User: The target is a bacterial SnoaL-like polyketide cyclase.

Target sequence: MSTPSPRADLDARTPEQVLDEHLRLSRTGTLDEDLVRNFSPDLVVLTGDGVHRGHAGMRDLAARLRRELPGMEFTYKATVVSGHMAFLEWSTTARNGARVDDGTDSYWIEGGRIVAQTIHYTVIPPQS

Starting binder sequence: MSIEEVFRLEGFEKFAKHLAKTPEGRRRLRRFAKYFKKQLRHLEGADPEEIEKFDRIFEKYLGR

The predicted pose of the binder on its target:
Amino acid sequence: MSTPSPRADLDARTPEQVLDEHLRLSRTGTLDEDLVRNFSPDLVVLTGDGVHRGHAGMRDLAARLRRELPGMEFTYKATVVSGHMAFLEWSTTARNGARVDDGTDSYWIEGGRIVAQTIHYTVIPPQS
Amino acid sequence: MSIEEVFRLEGFEKFAKHLAKTPEGRRRLRRFAKYFKKQLRHLEGADPEEIEKFDRIFEKYLGR
Repeated sequence: MSTPSPRADLDARTPEQVLDEHLRLSRTGTLDEDLVRNFSPDLVVLTGDGVHRGHAGMRDLAARLRRELPGMEFTYKATVVSGHMAFLEWSTTARNGARVDDGTDSYWIEGGRIVAQTIHYTVIPPQS
Repeated sequence: MSIEEVFRLEGFEKFAKHLAKTPEGRRRLRRFAKYFKKQLRHLEGADPEEIEKFDRIFEKYLGR
């Protein structure tokens, strides 16, 4: 008896299952694991700065976020999942006192992967 | 690339309708509306008429 491939198991997941794991791995896992399991290689991410494509684009965004918000830990304030779409509200406070109060993401999730995402947030710098 | 290849309009409308069922969902949809149009304009080849279709969905479920 052959076991279904790990890819087939991932492909069968619901949008809620994909989002739940993505959020879990964002806190407790690695970016590489999250990208391989939860994000399409053809991913399109939209931000205020432009379009970021594929896993390489997401790695660039993650590096930027880490520079803007050193030592940040996410607070996930709300999630909504319905059909192929999901919405996330989040906040964070970085080690240097910078913070985000207005974090919002949307997702298009299909075939067990995030295929598109929008990310909007405003960095409030540390008080000087 | 067409916006429909990234965010399909029918699925987007169903999601907006779902959010609009509650005051909290409408608040979320209003926040989303503030930035989504600007972000869609970053897509190479995005058609302004296609962006307007998304705007009409926001108006439909956030209007009075």

Every structure and binding effect discussed here is computed rather than measured.

True or false: F32M strengthens binding to the target.

Expert: True, binding is predicted to improve. Phe32, in the binder's second helix, lies against the target's Phe87 and Ser106. Methionine keeps only Phe87, while the binder's Phe7 gains a contact with target Gln117. A flexible hydrophobic chain may fit this part of the sheet more comfortably than a rigid ring. This mutant becomes the parent.

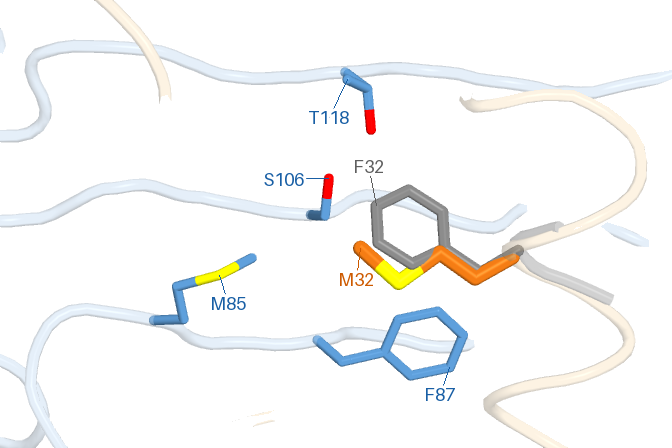
F32M near target Met85, Phe87, Ser106 and Thr118, with the old side chain gray, the new one orange and target residues blue. These views use one predicted model apiece and draw its polar contacts as dashes; some don't hold up in repeat predictions, and the text doesn't count them.

User: Could L40Q weaken the interaction?

Expert: Yes, it likely does, so the parent stays. Leucine and glutamine at this second-helix position both only graze target Leu46, so direct contacts explain little. Leucine may help hold the binder's own fold together.

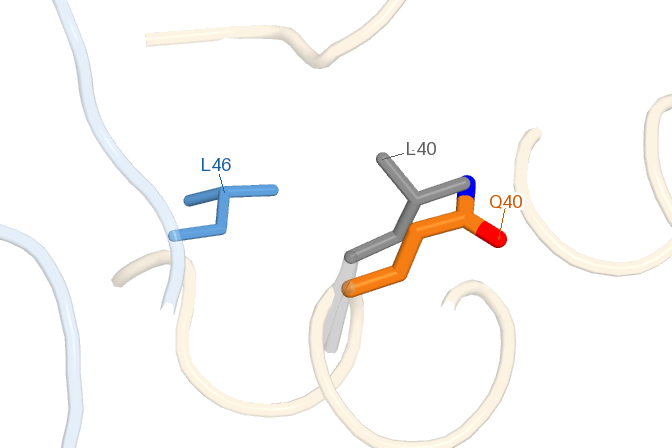
L40Q beside target Leu46.

User: Is the H42Q mutant a stronger or weaker binder than the parent?

Expert: Neither; it is predicted to be about on par and is not kept. His42, late in the second helix, rests on Gly50 in a target loop. Glutamine preserves that contact and hydrogen-bonds to the backbone of Thr47 and Gly50, perhaps only replacing bonds those groups would make with water.

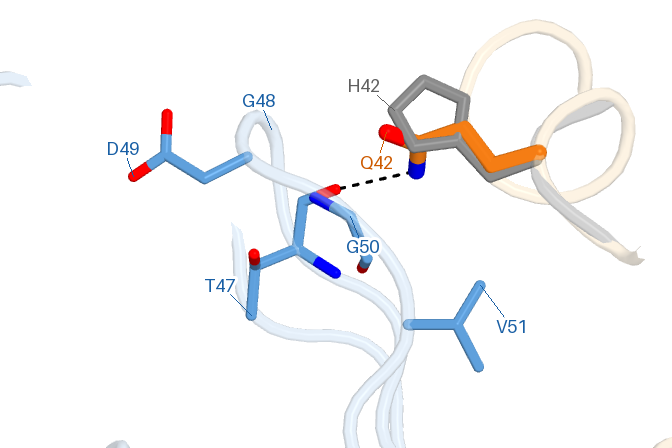
H42Q beside the target stretch from Thr47 to Val51.

User: What's the likely effect of F7V?

Expert: Likely a large loss in binding. Phe7, in the binder's opening loop, nestles among target Met85, Trp108, Ala116, Gln117 and Thr118. With valine the binder shifts, and the residue instead meets target Ala78 and forms backbone hydrogen bonds with Lys77 and Thr79. Valine seems too small to anchor the loop, and Phe7 stays.

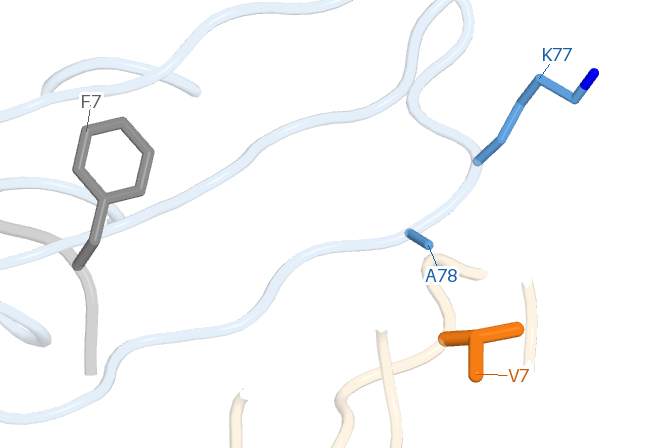
F7V near target Lys77 and Ala78, with the old binder laid onto the new pose.

User: Predict the outcome of V6E/F7L/F12M on complex formation.

Expert: Complex formation is predicted to be strongly disfavoured, so the parent stands. The binder docks differently. Val6 loses its hold on target Val44 and Ala116, and neither Glu6 nor Leu7 finds a lasting partner. In the first helix, Met12 keeps Phe12's contact with target Met85 and adds Ser82 and Phe87. A charge facing a hydrophobic patch and a missing ring could both contribute.

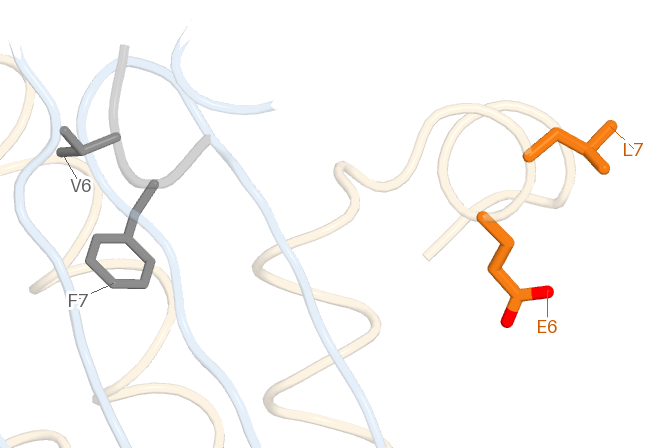
V6E and F7L, with the old binder laid onto the new pose and no target residue close enough to draw.

User: True or false: F36Q/Q39Y/H42D strengthens binding.

Expert: False; predicted binding gets much weaker, and all are discarded. In the second helix, Gln36 only brushes target Thr118, where Phe36 sat firmly. Tyr39 trades glutamine's hydrogen bond to the target's Ile119 backbone for one to His120, and Asp42 lets go of target Gly50. The blame cannot be assigned to any one substitution.

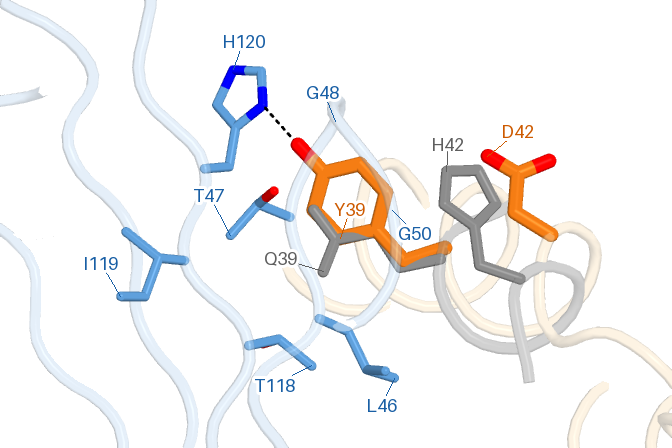
Q39Y and H42D among target Leu46, Thr47, Gly48, Gly50, Thr118, Ile119 and His120.

User: Could R8E/Y35H/H42S weaken the interaction?

Expert: Yes, it likely weakens it greatly, and the parent is retained. Arg8, in the opening loop, lies along target Trp108 and forms a salt bridge with Glu110; glutamate loses the bridge and most of that contact. In the second helix, His35 keeps Tyr35's contact with target His120 but not Thr104, and the short Ser42 scarcely reaches Gly50. These losses may add up.

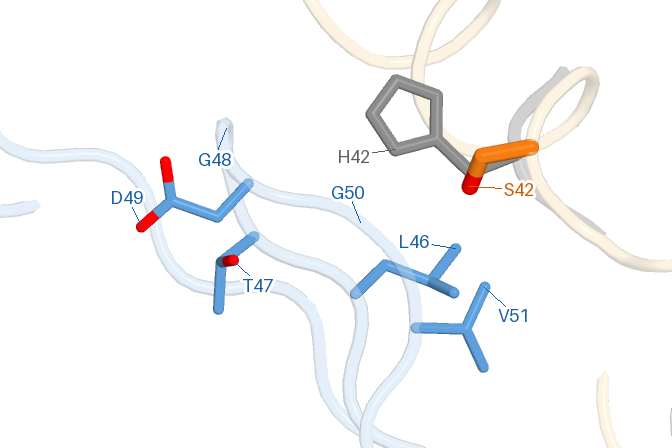
H42S beside the target stretch from Leu46 to Val51.

User: Is the R31K mutant stronger or weaker than the parent?

Expert: Neither, by prediction, so Arg31 stays. From the second helix, arginine forms a salt bridge with target Glu89 and hydrogen bonds to Thr104 and the Asp102 backbone. Lysine keeps only the salt bridge, suggesting that the hydrogen bonds add little.

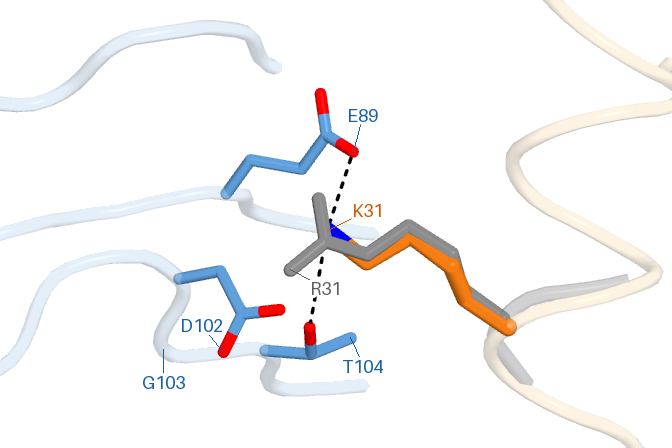
R31K near target Glu89, Asp102, Gly103 and Thr104.

User: What's the likely effect of R31A?

Expert: Likely no real change, and the parent is unaltered. Alanine gives up even the salt bridge and makes no lasting target contact. Arg31's polar network therefore looks dispensable, possibly because the binder's Arg27 and Arg28 also pair with target Glu89.

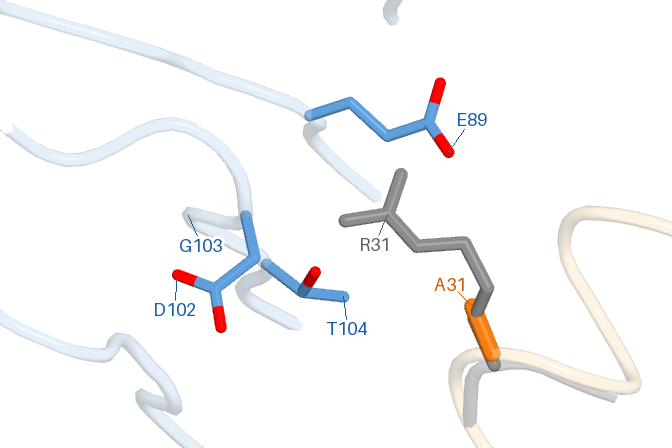
R31A near target Glu89, Asp102, Gly103 and Thr104.

User: Predict the outcome of F7L on complex formation.

Expert: Complex formation is predicted to be disfavoured, so Phe7 remains. Of the ring's target partners, leucine retains only Trp108, and the binder's Val6 slips off target Ala116. Hydrophobicity alone seems insufficient; a broad, flat ring probably fills this site better.

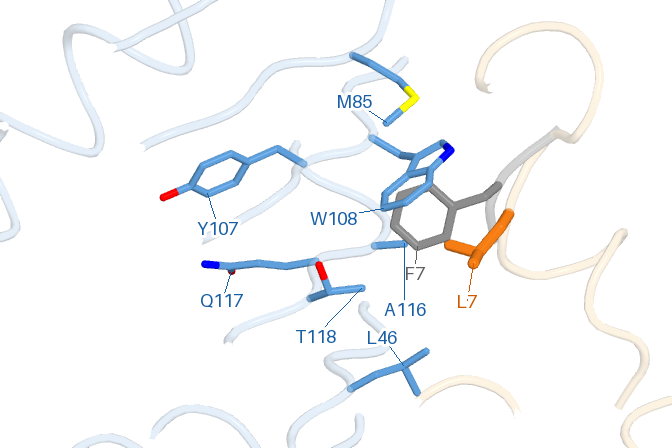
F7L among target Leu46, Met85, Tyr107, Trp108, Ala116, Gln117 and Thr118.

User: True or false: F7M/F12H/H18K strengthens binding.

Expert: False; binding is expected to get much weaker, and none is kept. Met7 reaches target Leu46 and Ala116 but abandons Met85 and Trp108. In the first helix, His12 still touches target Met85, while Lys18 loosens His18's contact with Ser82. The loss fits the other Phe7 replacements, though this mutant does not isolate it.

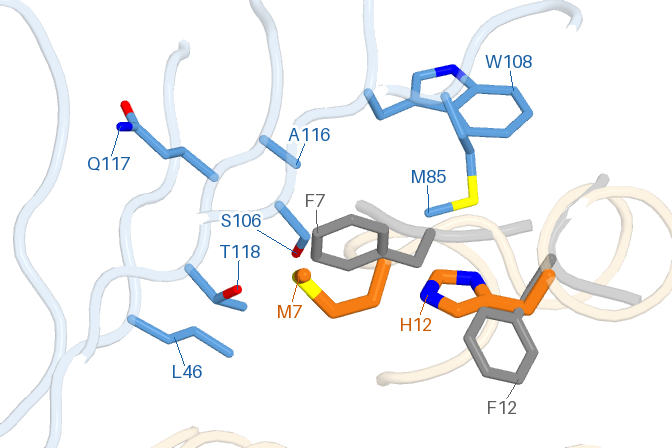
F7M and F12H near target Leu46, Met85, Ser106, Trp108, Ala116, Gln117 and Thr118.

User: Could G11D weaken the interaction?

Expert: Unlikely; it should stay similar, and the parent carries on. Gly11, in the first helix, just skims target Met85 and Trp108. Aspartate meets target His84 but sits near the like-charged Glu110, and the binder's Phe7 exchanges target Met85 and Gln117 for Val44 and Leu46. Gains and losses may cancel.

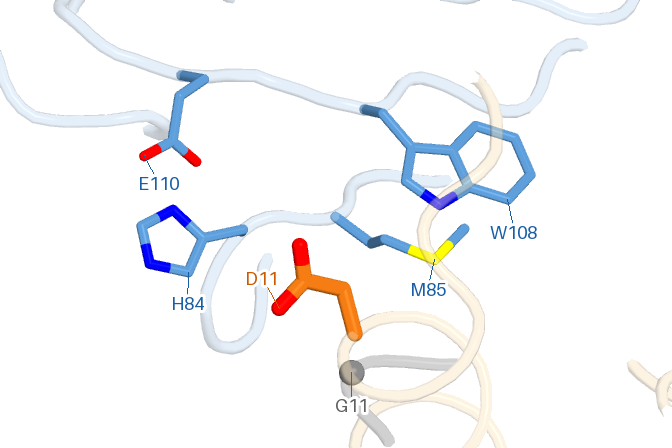
G11D near target His84, Met85, Trp108 and Glu110.

User: Is the M1F mutant stronger or weaker than the parent?

Expert: Weaker, according to the prediction, so Met1 stays. At the binder's N-terminus, phenylalanine keeps methionine's contact with target Val44 and adds Leu46, but the binder's His42 leaves target Gly50. The ring may disturb the end of the second helix, though the contacts do not settle this.

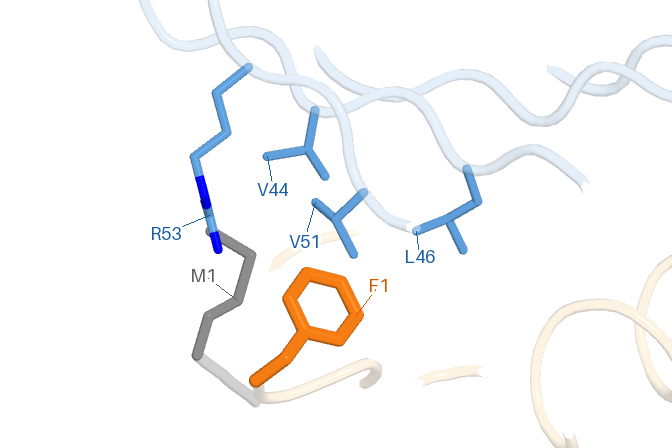
M1F near target Val44, Leu46, Val51 and Arg53, with the old binder laid onto the new pose.

User: What's the likely effect of F15W?

Expert: Likely a loss in binding, so it is dropped. Phe15, in the first helix, covers target Val80, Ser82, Met85, Ala86 and Phe87. Tryptophan loses Val80 and Ala86 despite being larger, which suggests that its bulk keeps it from settling as closely onto the sheet.

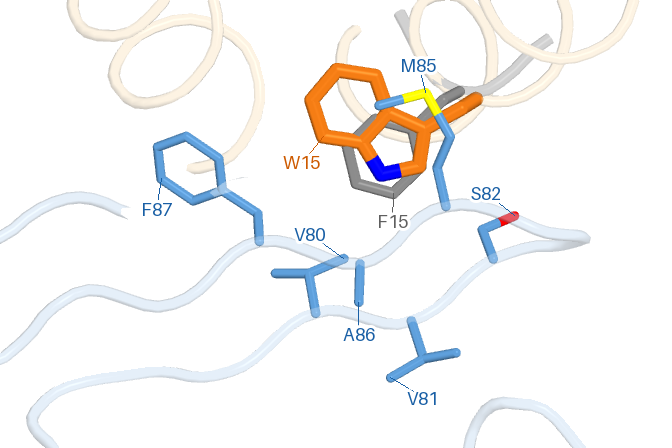
F15W among target Val80, Val81, Ser82, Met85, Ala86 and Phe87.

User: Predict the outcome of F36L on complex formation.

Expert: The complex is predicted to be less favoured, leaving Phe36 in place. Leucine makes only glancing contact with target Thr118, as glutamine did, and the binder's Val6 comes away from target Val44. The ring's reach seems to matter as well as its hydrophobicity.

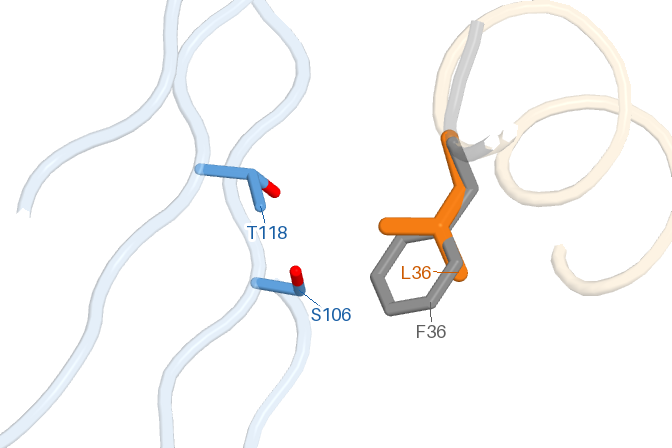
F36L near target Ser106 and Thr118.

User: True or false: F7A strengthens binding.

Expert: False; predicted binding gets far weaker, and the parent holds. The mutant cannot be placed reliably on the target, so its contacts are uncertain. A methyl group presumably leaves the site between target Met85, Trp108 and Thr118 largely empty.

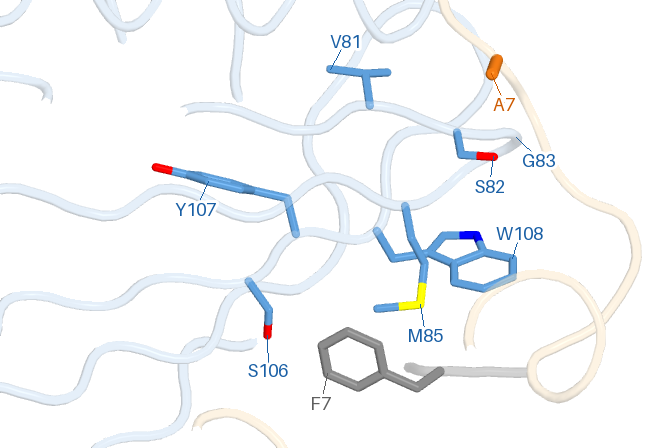
F7A laid onto the earlier design's pose, near target Val81, Ser82, Gly83, Met85, Ser106, Tyr107 and Trp108.

User: Could R28K weaken the interaction?

Expert: Unlikely; it should stay similar, and is not carried forward. Arg28, in the second helix, lies across target Phe87 and forms a salt bridge with Glu89. Lysine does both and also touches Val80, so the two long, positive side chains appear interchangeable.

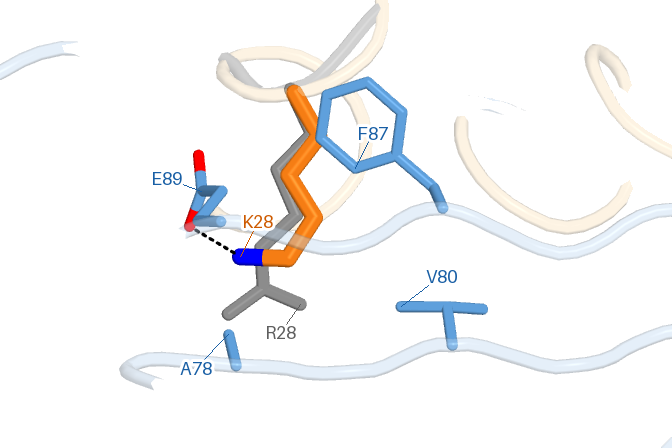
R28K near target Ala78, Val80, Phe87 and Glu89.

User: Is the R8P/R28L/H42Q mutant stronger or weaker than the parent?

Expert: Stronger, as modelled, and it becomes the parent. Pro8 keeps the contact with target Trp108 without the Glu110 salt bridge, and may stiffen the opening loop. Leu28 gives up the bridge to target Glu89 but spreads over the hydrophobic Ala78, Val80 and Phe87. Gln42 hydrogen-bonds to the backbone of target Gly48 and Gly50. H42Q alone made no predicted difference, which points to the other substitutions or the combination, but neither R8P nor R28L is isolated.

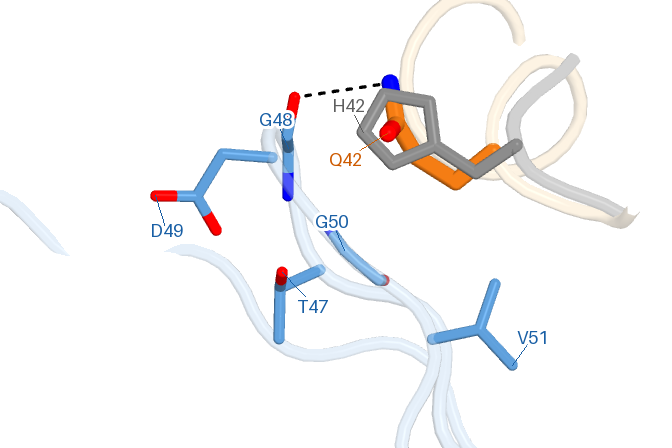
H42Q beside the target stretch from Thr47 to Val51.

User: Which design is best overall, and what does this target want from a binder?

Expert: The best carries R8P/R28L/F32M/H42Q. It is predicted to bind far better than the starting design, with a confidently modelled interface.

Its sequence is: MSIEEVFPLEGFEKFAKHLAKTPEGRRLLRRMAKYFKKQLRQLEGADPEEIEKFDRIFEKYLGR

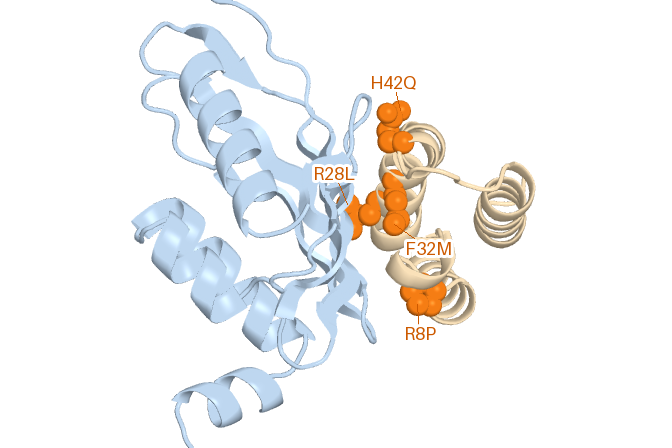
The final complex, with the target pale blue, the binder pale orange and side chains that differ from the start as orange spheres.

The predictions favor well-fitted hydrophobic side chains across the target's sheet. The binder's Phe7 is the clearest anchor, among target Met85, Trp108, Ala116 and Thr118, and every replacement tried fares worse. The binder's Phe15, over target Val80, Met85 and Phe87, is preferred to tryptophan, and its Phe36, on target Thr118, to leucine. Methionine suits binder position 32, beside target Phe87, and Met1 and Leu40 are best left alone.

Salt bridges appear less important. Binder position 31 tolerates lysine or alanine, and the best design has proline at 8 and leucine at 28, although those arrive together. The binder's Gln39 and Gln42 supply hydrogen bonds to the target's backbone at Ile119, Gly48 and Gly50, with no evidence that Gln42 helps alone.

The predictions argue against replacing the ring at 7, shrinking the one at 36, or adding bulk at 1 or 15. Acidic residues at 6, 8 or 42 also warrant caution, though each is seen only alongside other substitutions.